Student: How does an antibody grip a site where exposed hydrophobic side chains lie among positively charged arginines? The target is a DUF3617 family protein from the Rhizobium/Agrobacterium group.

Target sequence: MKCCLYTAIALTYLGITGAAFADETPFLQSLAGDWIGGGMMKRSTSSSPINLDCNFKTQASGEALSMKGTCRGMIVITRAVSASIKANGTQYAGTYIGPSGGISGLQGKRSGEAINLAVRWSRVINGDRSATMTIQRVDANAIRIRTVDKDPTSGQQVVTSEINLRRD

Starting antibody Fv: VH: QVQLKESGPGILQPSQTLSLTCSFSGFSLSEELVQVSWIRQPSGKGLEWLAHINDFDKKSYNPSLKSRLKISKDTSNNQVFLKITSVDTADTATYYCVQISEGYWGQGTSVTVSS VL: DIVLTQSPGSLAVSLGQRATISCRASESLSKAFGKDMHWYQQKPGQPPKLLIYRASTRFSGIPDRFSGSGSRTDFTLTINPVEADDVATYYCQQQDGDIFTFGAGTKLEIK

Backbone model:
């Protein structure tokens, strides 16, 4: 009686523990590589977009992803950006370093093909320290990185950065 | 029309601090994408980049001179500044401010360090 | 700590001929990290003006007889054909993010 009950409980616990852990490693590995592309960036929600050409290098190690990129526009404009994120179960946390060099916080989760991140800027940008960032796998050879911030005057959500990348 | 005008002391003594001002007209430093460099040229010699302030207020310096250089910006007065400490005669040059993102150059200001 | 070696130091070219000015970087320029080469012209008594940016793109209003080429460590400004108005000193400039370095310059003369 007691031996059969413990066996059933042990099987239940093994099944529960196996099903409870997400493995983000294959998704993050699919984002690794050398990437080229471009898009646009706005300095603020009310600014005109600047067209950029970008090169990114991404590295996946276990459930961690690092991204490092440089975007160039106009004559001498250079935008160096980097991000480091790590999965813990279904949750993501990490940091973003933008062109100003300040360290911003990232926190969120993956939904389907996109990692959706709340951004906590290192300082006030567009009226507060909040924005959203999405790292989307568009297909096996394409990634989109998008930032959305709220315009402090109109209250409208504005895409302030969108970078479309293809494998190099 | 965009114009940049440098101003400085003209003449100063060794060991003093050189202070330079770049005044902008035809646009505001609070506008987007404005990046400013300071560049100098000794008479009859080549160009030397000194310092840069980007449109996110990140400051960068010529590594060989970094300990002596300070760039700063006053957006409300539409000015960019450069300070060079402990000057000597090797700092004698024409100094340019450059709105480098759009390729606008000032006419330069002459600085002589004389004993 | 980039060193740019610009050659020749001076150059005399006949009107209508080709002038070639070389700039060699001590470290490779990679687009992935915002490294680029630019070219400037400076006539006597004037501030420099931009000719070529990002190795090969002509600045607005620059005639197509000015061209830039090269990659990694070896970059070239070509003037073809040379005209009398081209008497000037030419500078290469490396950009590495927000750090800039000038070459020593090449003086172009008409012979």
């Amino acid at each position: 009686m007691k031996c059969c009950l413990y066996t059933a409980i042990a099987l239940t616990y093994l099944g529960i523990t196996g099903a409870a852990f997400a493995d983000e490693t294959p998704f993050l590995q699919s984002l690794a590589g050398d990437w080229i592309g471009g898009g646009m960036m706005k300095r603020s929600t009310s600014s005109s977009p600047i067209n950029l050409d970008c090169n990114f290098k991404t590295q996946a190690s276990g459930e961690a992803l690092s991204m490092k990129g440089t975007c160039r526009g106009m004559i001498v404009i250079t935008r160096a950006v980097s991000a480091s994120i790590k999965a813990n179960g279904t949750q993501y946390a990490g940091t973003y370093i933008g062109p100003s060099g300040g360290i911003s916080g990232l926190q969120g989760k993956r939904s389907g093909e996109a990692i959706n991140l709340a951004v906590r800027w290192s300082r006030v940008i567009n009226g507060d320290r909040s924005a959203t960032m999405t790292i989307q796998r568009v297909d096996a050879n394409a990634i989109r990185i998008r930032t959305v911030d709220k315009d402090p005057t109109s209250g409208q959500q504005v895409v302030t950065s969108e970078i479309n990348l293809r494998r190099d | 029309q965009v114009q940049l005008k440098e101003s400085g002391p003209g003449i100063l003594q060794p060991s003093q601090t050189l202070s330079l001002t770049c005044s902008f007209s035809g646009f505001s430093l609070s506008e987007e994408l404005v990046q400013v460099s300071w560049i100098r040229q000794p008479s009859g010699k080549g160009l030397e980049w000194l310092a840069h302030i980007n449109d996110f207020d990140k400051k960068s310096y010529n590594p060989s001179l970094k300990s002596r250089l300070k760039i700063s910006k006053d957006t409300s007065n539409n000015q960019v500044f450069l300070k060079i400490t402990s000057v000597d005669t090797a700092d004698t040059a024409t100094y340019y401010c450059v709105q480098i993102s759009e390729g606008y150059w000032g006419q330069g200001t002459s600085v002589t360090v004389s004993s | 700590d980039i060193v740019l070696t610009q050659s020749p130091g001076s150059l005399a070219v006949s009107l209508g001929q080709r002038a070639t000015i070389s700039c060699r970087a001590s470290e490779s320029l990679s687009k992935a990290f915002g490294k680029d080469m630019h070219w400037y012209q400076q006539k006597p008594g004037q501030p420099p003006k931009l000719l070529i940016y990002r190795a090969s793109t002509r600045f607005s209003g620059i005639p197509d007889r000015f061209s830039g080429s090269g990659s990694r460590t070896d970059f070239t400004l070509t003037i073809n054909p040379v005209e009398a108005d081209d008497v000037a000193t030419y500078y290469c400039q490396q950009q590495d993010g927000d750090i800039f370095t000038f070459g020593a310059g090449t003086k172009l003369e008409i012979k």

Tutor: It has to cover nonpolar surface while leaving the charges paired or in water. All structures and binding changes here come from computation, not measurement. Numbering runs sequentially along each chain. HC and LC mark the antibody's heavy and light chains, and unmarked residues are the target's. Each variant edits the baseline, the best design so far.

Student: HC Asp55 forms a salt bridge with Arg79, while LC Arg54 lies against Arg72 and hydrogen-bonds to the target's backbone. What do HC Asp55→Tyr and LC Arg54→Ser do?

Tutor: Predicted affinity falls sharply, so the baseline stays. No reliable binding arrangement emerges, possibly because both polar anchors are removed.

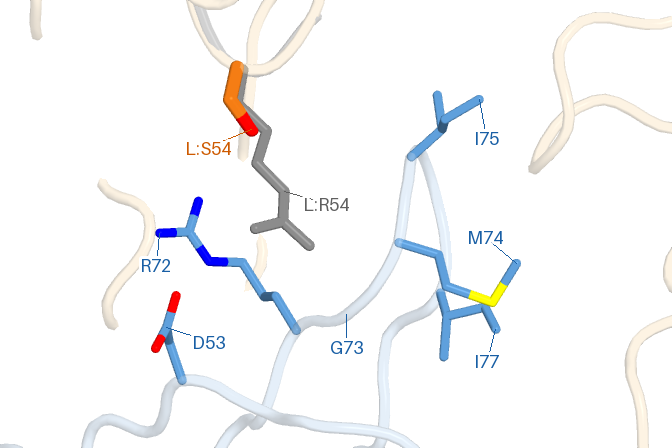
LC Arg54→Ser is overlaid on the baseline pose near Arg72, Gly73 and Met74, with the old side chain gray, the new orange and target residues blue. Only one of the repeated predictions is pictured each time, with dashes for its possible hydrogen bonds; a bond that most other predictions lack is treated as absent in the text.

Student: What about HC Phe56→Leu with HC Ile100→Gln? The phenylalanine touches Arg79, Pro99 and Ser100, and the isoleucine touches Val76.

Tutor: Predicted affinity is higher, and both edits are kept. HC Leu56 retains Ser100, HC Gln100 retains Val76, and HC Gln35 now reaches Val76 too. Other contacts disappear, leaving the gain without a clear explanation.

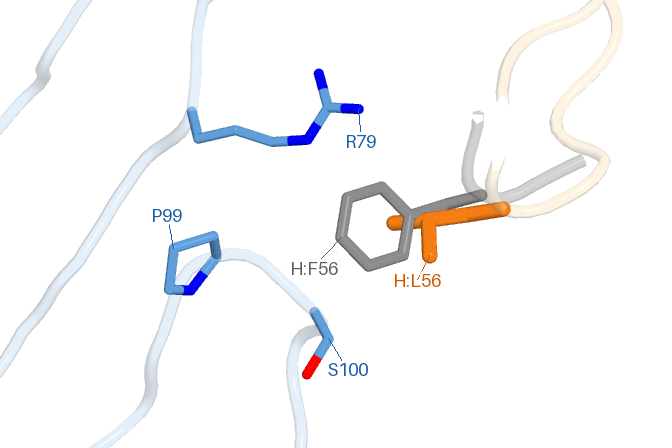
HC Phe56→Leu is shown in the new pose beside Arg79, Pro99 and Ser100.

Student: LC Phe59 rests on Ile75. LC Gln95 and LC Phe100 touch Val76, the glutamine also hydrogen-bonding to its backbone. How do LC Phe59→Ser, LC Gln95→Asn and LC Phe100→Pro fare?

Tutor: This variant is predicted to bind more weakly and is dropped. Both aromatic contacts vanish, and the shorter asparagine misses the hydrogen bond, probably loosening the hold on this hydrophobic loop.

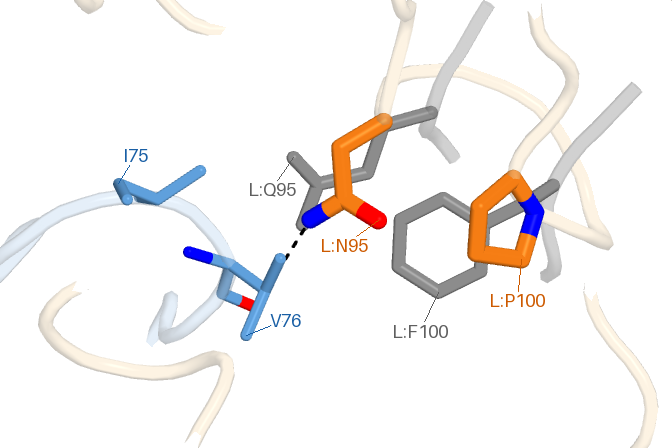
LC Gln95→Asn and LC Phe100→Pro appear with Ile75 and Val76.

Student: And HC Leu33→Phe, HC Asp55→Ser, HC Glu102→Tyr and HC Gly103→Leu? The leucine meets Met74 and Ile77, the aspartate pairs with Arg79, the glutamate touches Met74, and the glycine grazes Ile75.

Tutor: Predicted affinity is much lower, so none is kept. The complex cannot be modelled with confidence. Losing the salt bridge or crowding in three larger side chains could be responsible.

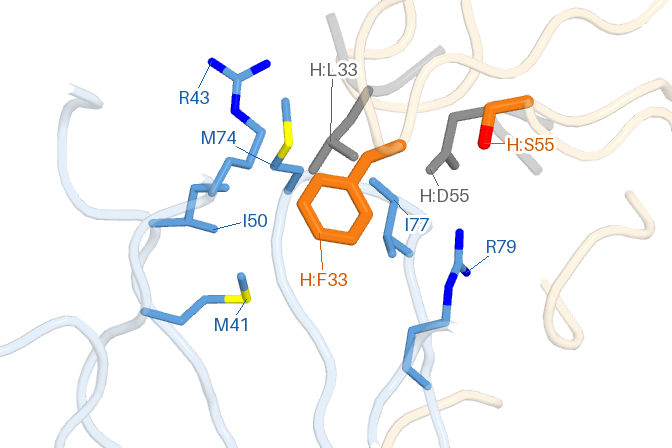
HC Leu33→Phe and HC Asp55→Ser are overlaid on the baseline pose near Met74, Ile77 and Arg79.

Student: LC Phe33 spans two target strands, Asp53 to Asn55 and Thr70 to Arg72. What if LC Phe33→Val accompanies HC Glu102→Asp, at the Met74 contact?

Tutor: Predicted affinity decreases, and the baseline stands. The valine makes no lasting contact and the aspartate only brushes Met74 and Ile75. Both seem too short.

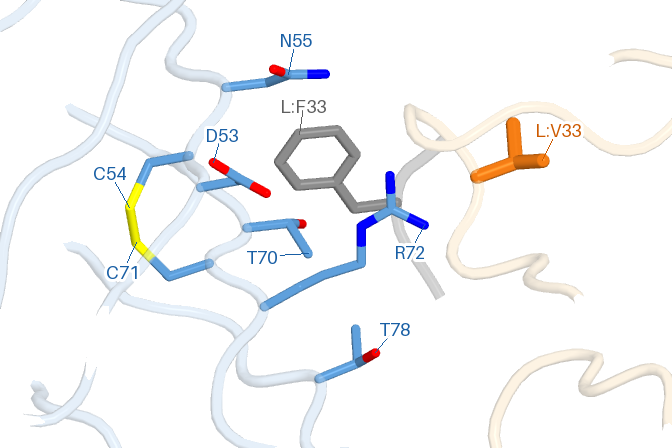
LC Phe33→Val is drawn with Asp53 to Asn55 and Thr70 to Arg72.

Student: HC Glu32 scarcely reaches Arg43, and HC Leu56 touches Ser100. What follows from HC Glu32→Tyr and HC Leu56→Tyr?

Tutor: The pair is predicted to be deleterious and is discarded. HC Tyr32 hydrogen-bonds to Arg43 through its own backbone, and HC Tyr56 meets Arg79 and Pro99. Those contacts don't explain the loss, though removing an acid near arginines might.

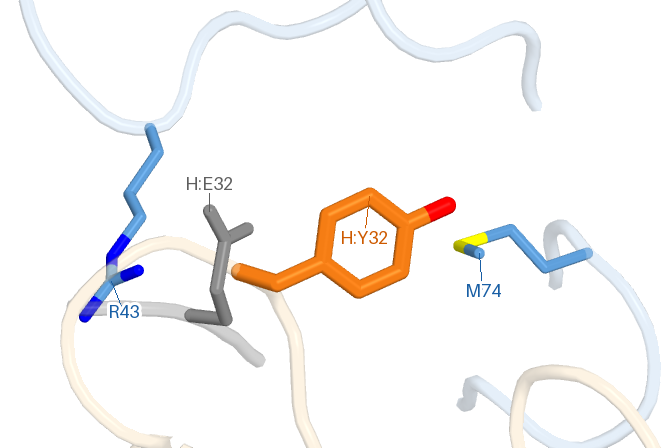
HC Glu32→Tyr appears beside Arg43 and Met74.

Student: What about HC Glu31→Asp, HC Leu33→Phe and HC Gln35→Ala? The glutamate grazes Arg43, the leucine touches Met74 and Ile77, and the glutamine touches Val76 and Ile77.

Tutor: Predicted affinity rises, and all three enter the baseline. HC Phe33 keeps the leucine's partners and adds Met41, Ile50, Leu52, Gly73, Arg79 and Pro99, while the other two edited residues make little contact. The ring probably fills a hydrophobic hollow. The earlier variant containing it has different companions, so context seems to matter; perhaps alanine makes room.

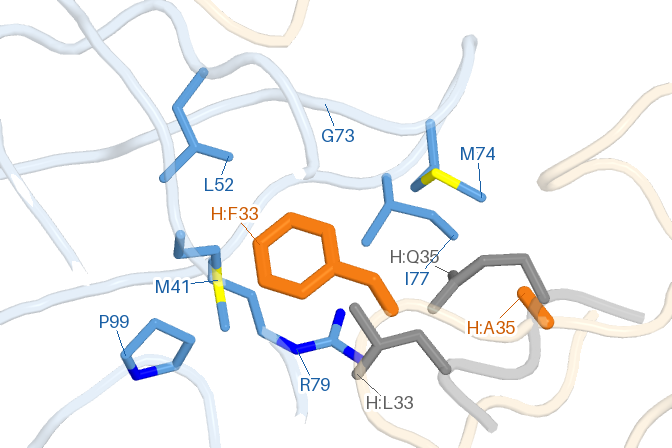
HC Leu33→Phe and HC Gln35→Ala are shown in the new pose with Met41, Leu52, Met74 and Ile77.

Student: LC Asp36 pairs with Arg72. Suppose LC Asp36→Lys joins LC Phe33→Met, LC Phe59→Ser and LC Phe100→Tyr, replacing the rings on the two strands, Ile75 and Val76 respectively?

Tutor: Predicted affinity falls steeply, and the baseline holds. The binder shifts, the methionine finds no stable partner, and the other new residues only skim the target. Lysine probably repels Arg72, compounding the lost packing.

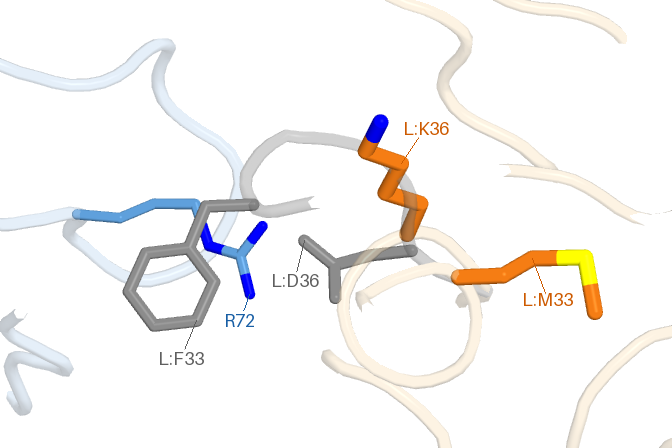
LC Phe33→Met and LC Asp36→Lys appear in the new pose with Arg72.

Student: HC Phe33 occupies its hollow, HC Val34 grazes Arg43, Ile77 and Arg79, HC Ser101 touches Ile77, and LC Phe100 touches Val76. How about HC Phe33→Leu, HC Val34→Ile, HC Ser101→Arg and LC Phe100→Trp?

Tutor: That variant is predicted to bind far more weakly and is set aside. The tryptophan keeps Val76 and the isoleucine stays peripheral, but HC Leu33 reaches only Ile77, Arg79 and Pro99, and HC Arg101 approaches Arg43. An underfilled hollow and charge repulsion are plausible causes.

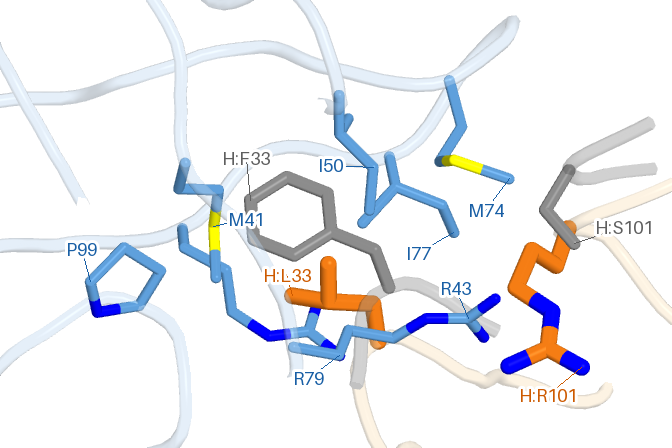
HC Phe33→Leu and HC Ser101→Arg are drawn with Arg43, Met74, Ile77 and Pro99.

Student: HC Leu56 now touches Arg79 and Ser100, and LC His38 touches Val76. What do HC Leu56→Phe and LC His38→Met give?

Tutor: Lower predicted affinity, so neither stays. The ring meets Arg79 and Pro99, the methionine hardly reaches Val76, and HC Phe33 loses Leu52 and Gly73. Extra bulk may unseat that neighbouring ring.

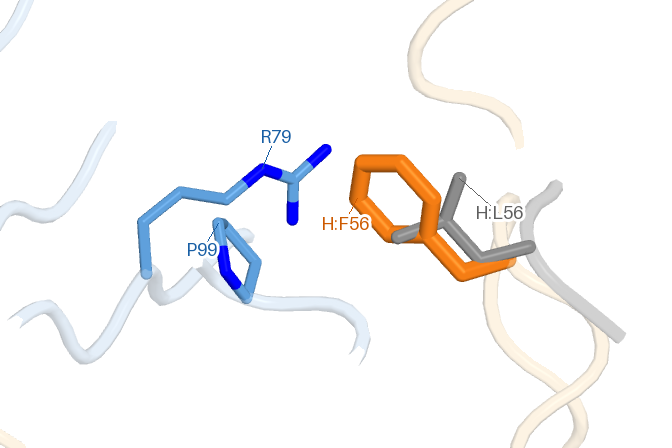
HC Leu56→Phe is shown in the new pose near Arg79 and Pro99.

Student: HC Glu32 touches Ser100, and its backbone hydrogen-bonds to Arg43. What about HC Glu32→Asp with HC Leu56→Ser, at Arg79 and Ser100, and LC Phe33→Leu, over the strands?

Tutor: Predicted affinity decreases greatly, leaving the baseline unchanged. HC Asp32 hydrogen-bonds to both partners, but HC Ser56 loses Arg79 and LC Leu33 loses the strands. Leucine apparently cannot replace a broad, flat ring there.

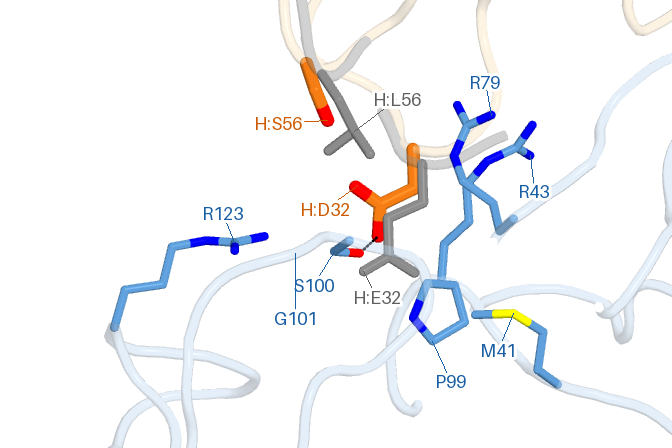
HC Glu32→Asp and HC Leu56→Ser appear with Arg43, Arg79 and Ser100.

Student: And the same HC Glu32→Asp with LC Arg54→Thr? That arginine now pairs with Asp53, lies against Arg72 and hydrogen-bonds to the Ile75 backbone.

Tutor: Predicted affinity is lower, and both are dropped. The aspartate behaves as before, but threonine only brushes Arg72 and Ile75, and LC Phe33 loses Asp53 to Asn55. A large residue at LC position 54 may brace this region.

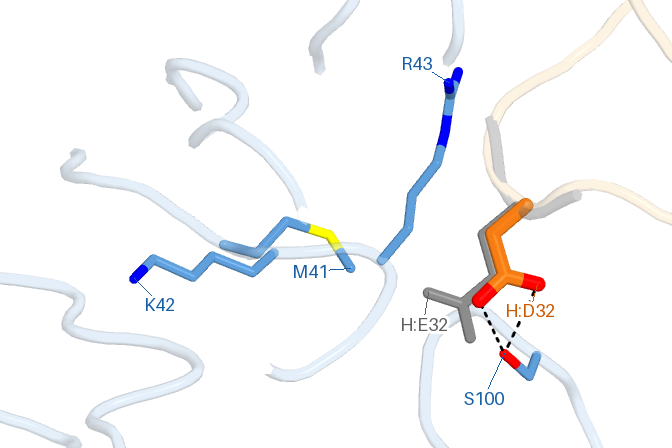
HC Glu32→Asp is drawn beside Arg43 and Ser100.

Student: What if HC Ser101→Met, at the Ile77 contact, comes with LC Arg54→Gly, beside Asp53, Arg72 and Ile75?

Tutor: Together they are predicted to be strongly deleterious, and neither is kept. Methionine adds Met74, but glycine holds nothing, and LC Phe33 loses Thr70 and Arg72. The missing side chain probably outweighs the added packing.

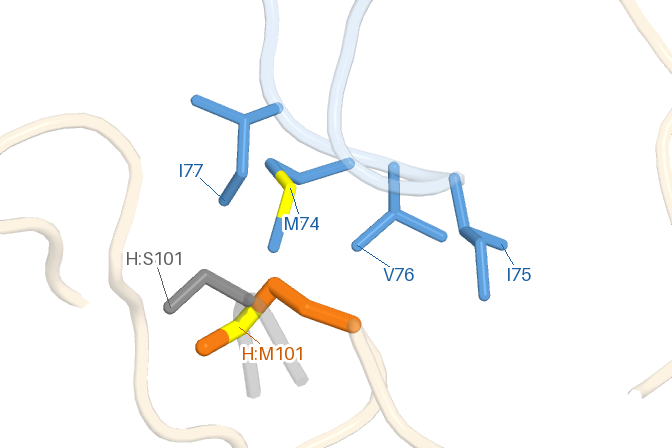
HC Ser101→Met appears alongside Met74 to Ile77.

Student: HC Lys58, LC Asp98 and LC Ile99 have no consistent target contact. How do HC Lys58→Glu, LC Asp98→Asn and LC Ile99→Val fare with LC Arg54→Trp, replacing that same arginine against Arg72?

Tutor: Predicted affinity increases, and all four are kept. LC Trp54 lies against Arg72, Gly73 and Ile75 and preserves the backbone hydrogen bond, while the others remain out of contact. Tryptophan plausibly supplies bulk and a donor without repelling Arg72, though no variant isolates it.

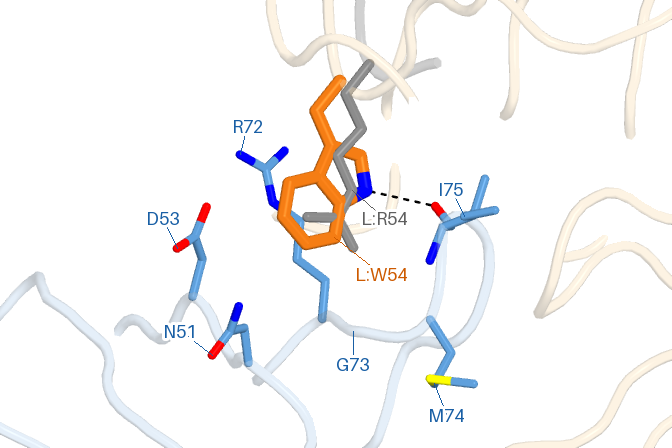
LC Arg54→Trp is shown with Asp53, Arg72, Gly73 and Ile75.

Student: Which design is best overall?

Tutor: This last one, which is predicted to bind far more tightly than the start. It carries HC Asp31, Phe33, Ala35, Leu56, Glu58 and Gln100 in the heavy chain, and LC Trp54, Asn98 and Val99 in the light.

Final sequence: VH: QVQLKESGPGILQPSQTLSLTCSFSGFSLSDEFVAVSWIRQPSGKGLEWLAHINDLDEKSYNPSLKSRLKISKDTSNNQVFLKITSVDTADTATYYCVQQSEGYWGQGTSVTVSS VL: DIVLTQSPGSLAVSLGQRATISCRASESLSKAFGKDMHWYQQKPGQPPKLLIYWASTRFSGIPDRFSGSGSRTDFTLTINPVEADDVATYYCQQQDGNVFTFGAGTKLEIK

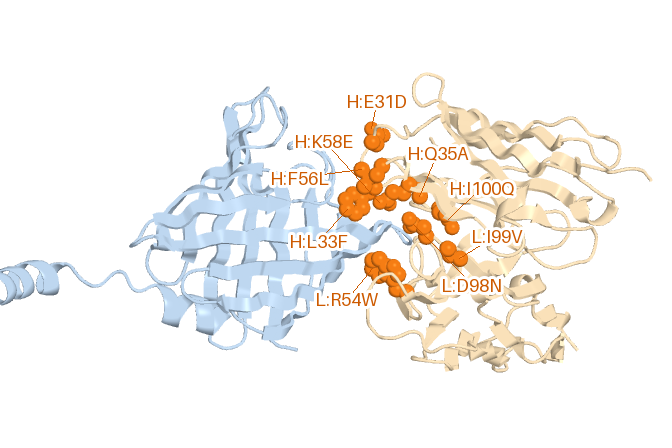
The final complex shows the target in pale blue and the binder in pale orange, with side chains that differ from the start as orange spheres.

Student: So what does this target want?

Tutor: Since the edits come in groups, individual roles are inferred. The predictions favor aromatic rings at HC Phe33 in the hollow, LC Phe33 across the strands, LC Phe59 on Ile75 and LC Phe100 on Val76. They favor donors that reach the target's backbone, namely LC Gln95 and the bulky, neutral LC Trp54. Acids suit the arginines: HC Asp55 pairs with Arg79, LC Asp36 with Arg72 and, in the final model, HC Glu32 with Arg123. At HC position 56, leucine fares better than a ring or serine. The predictions argue against shrinking the aromatic anchors, putting a small residue at LC position 54, removing those acids, or adding positive charge beside the target's arginines.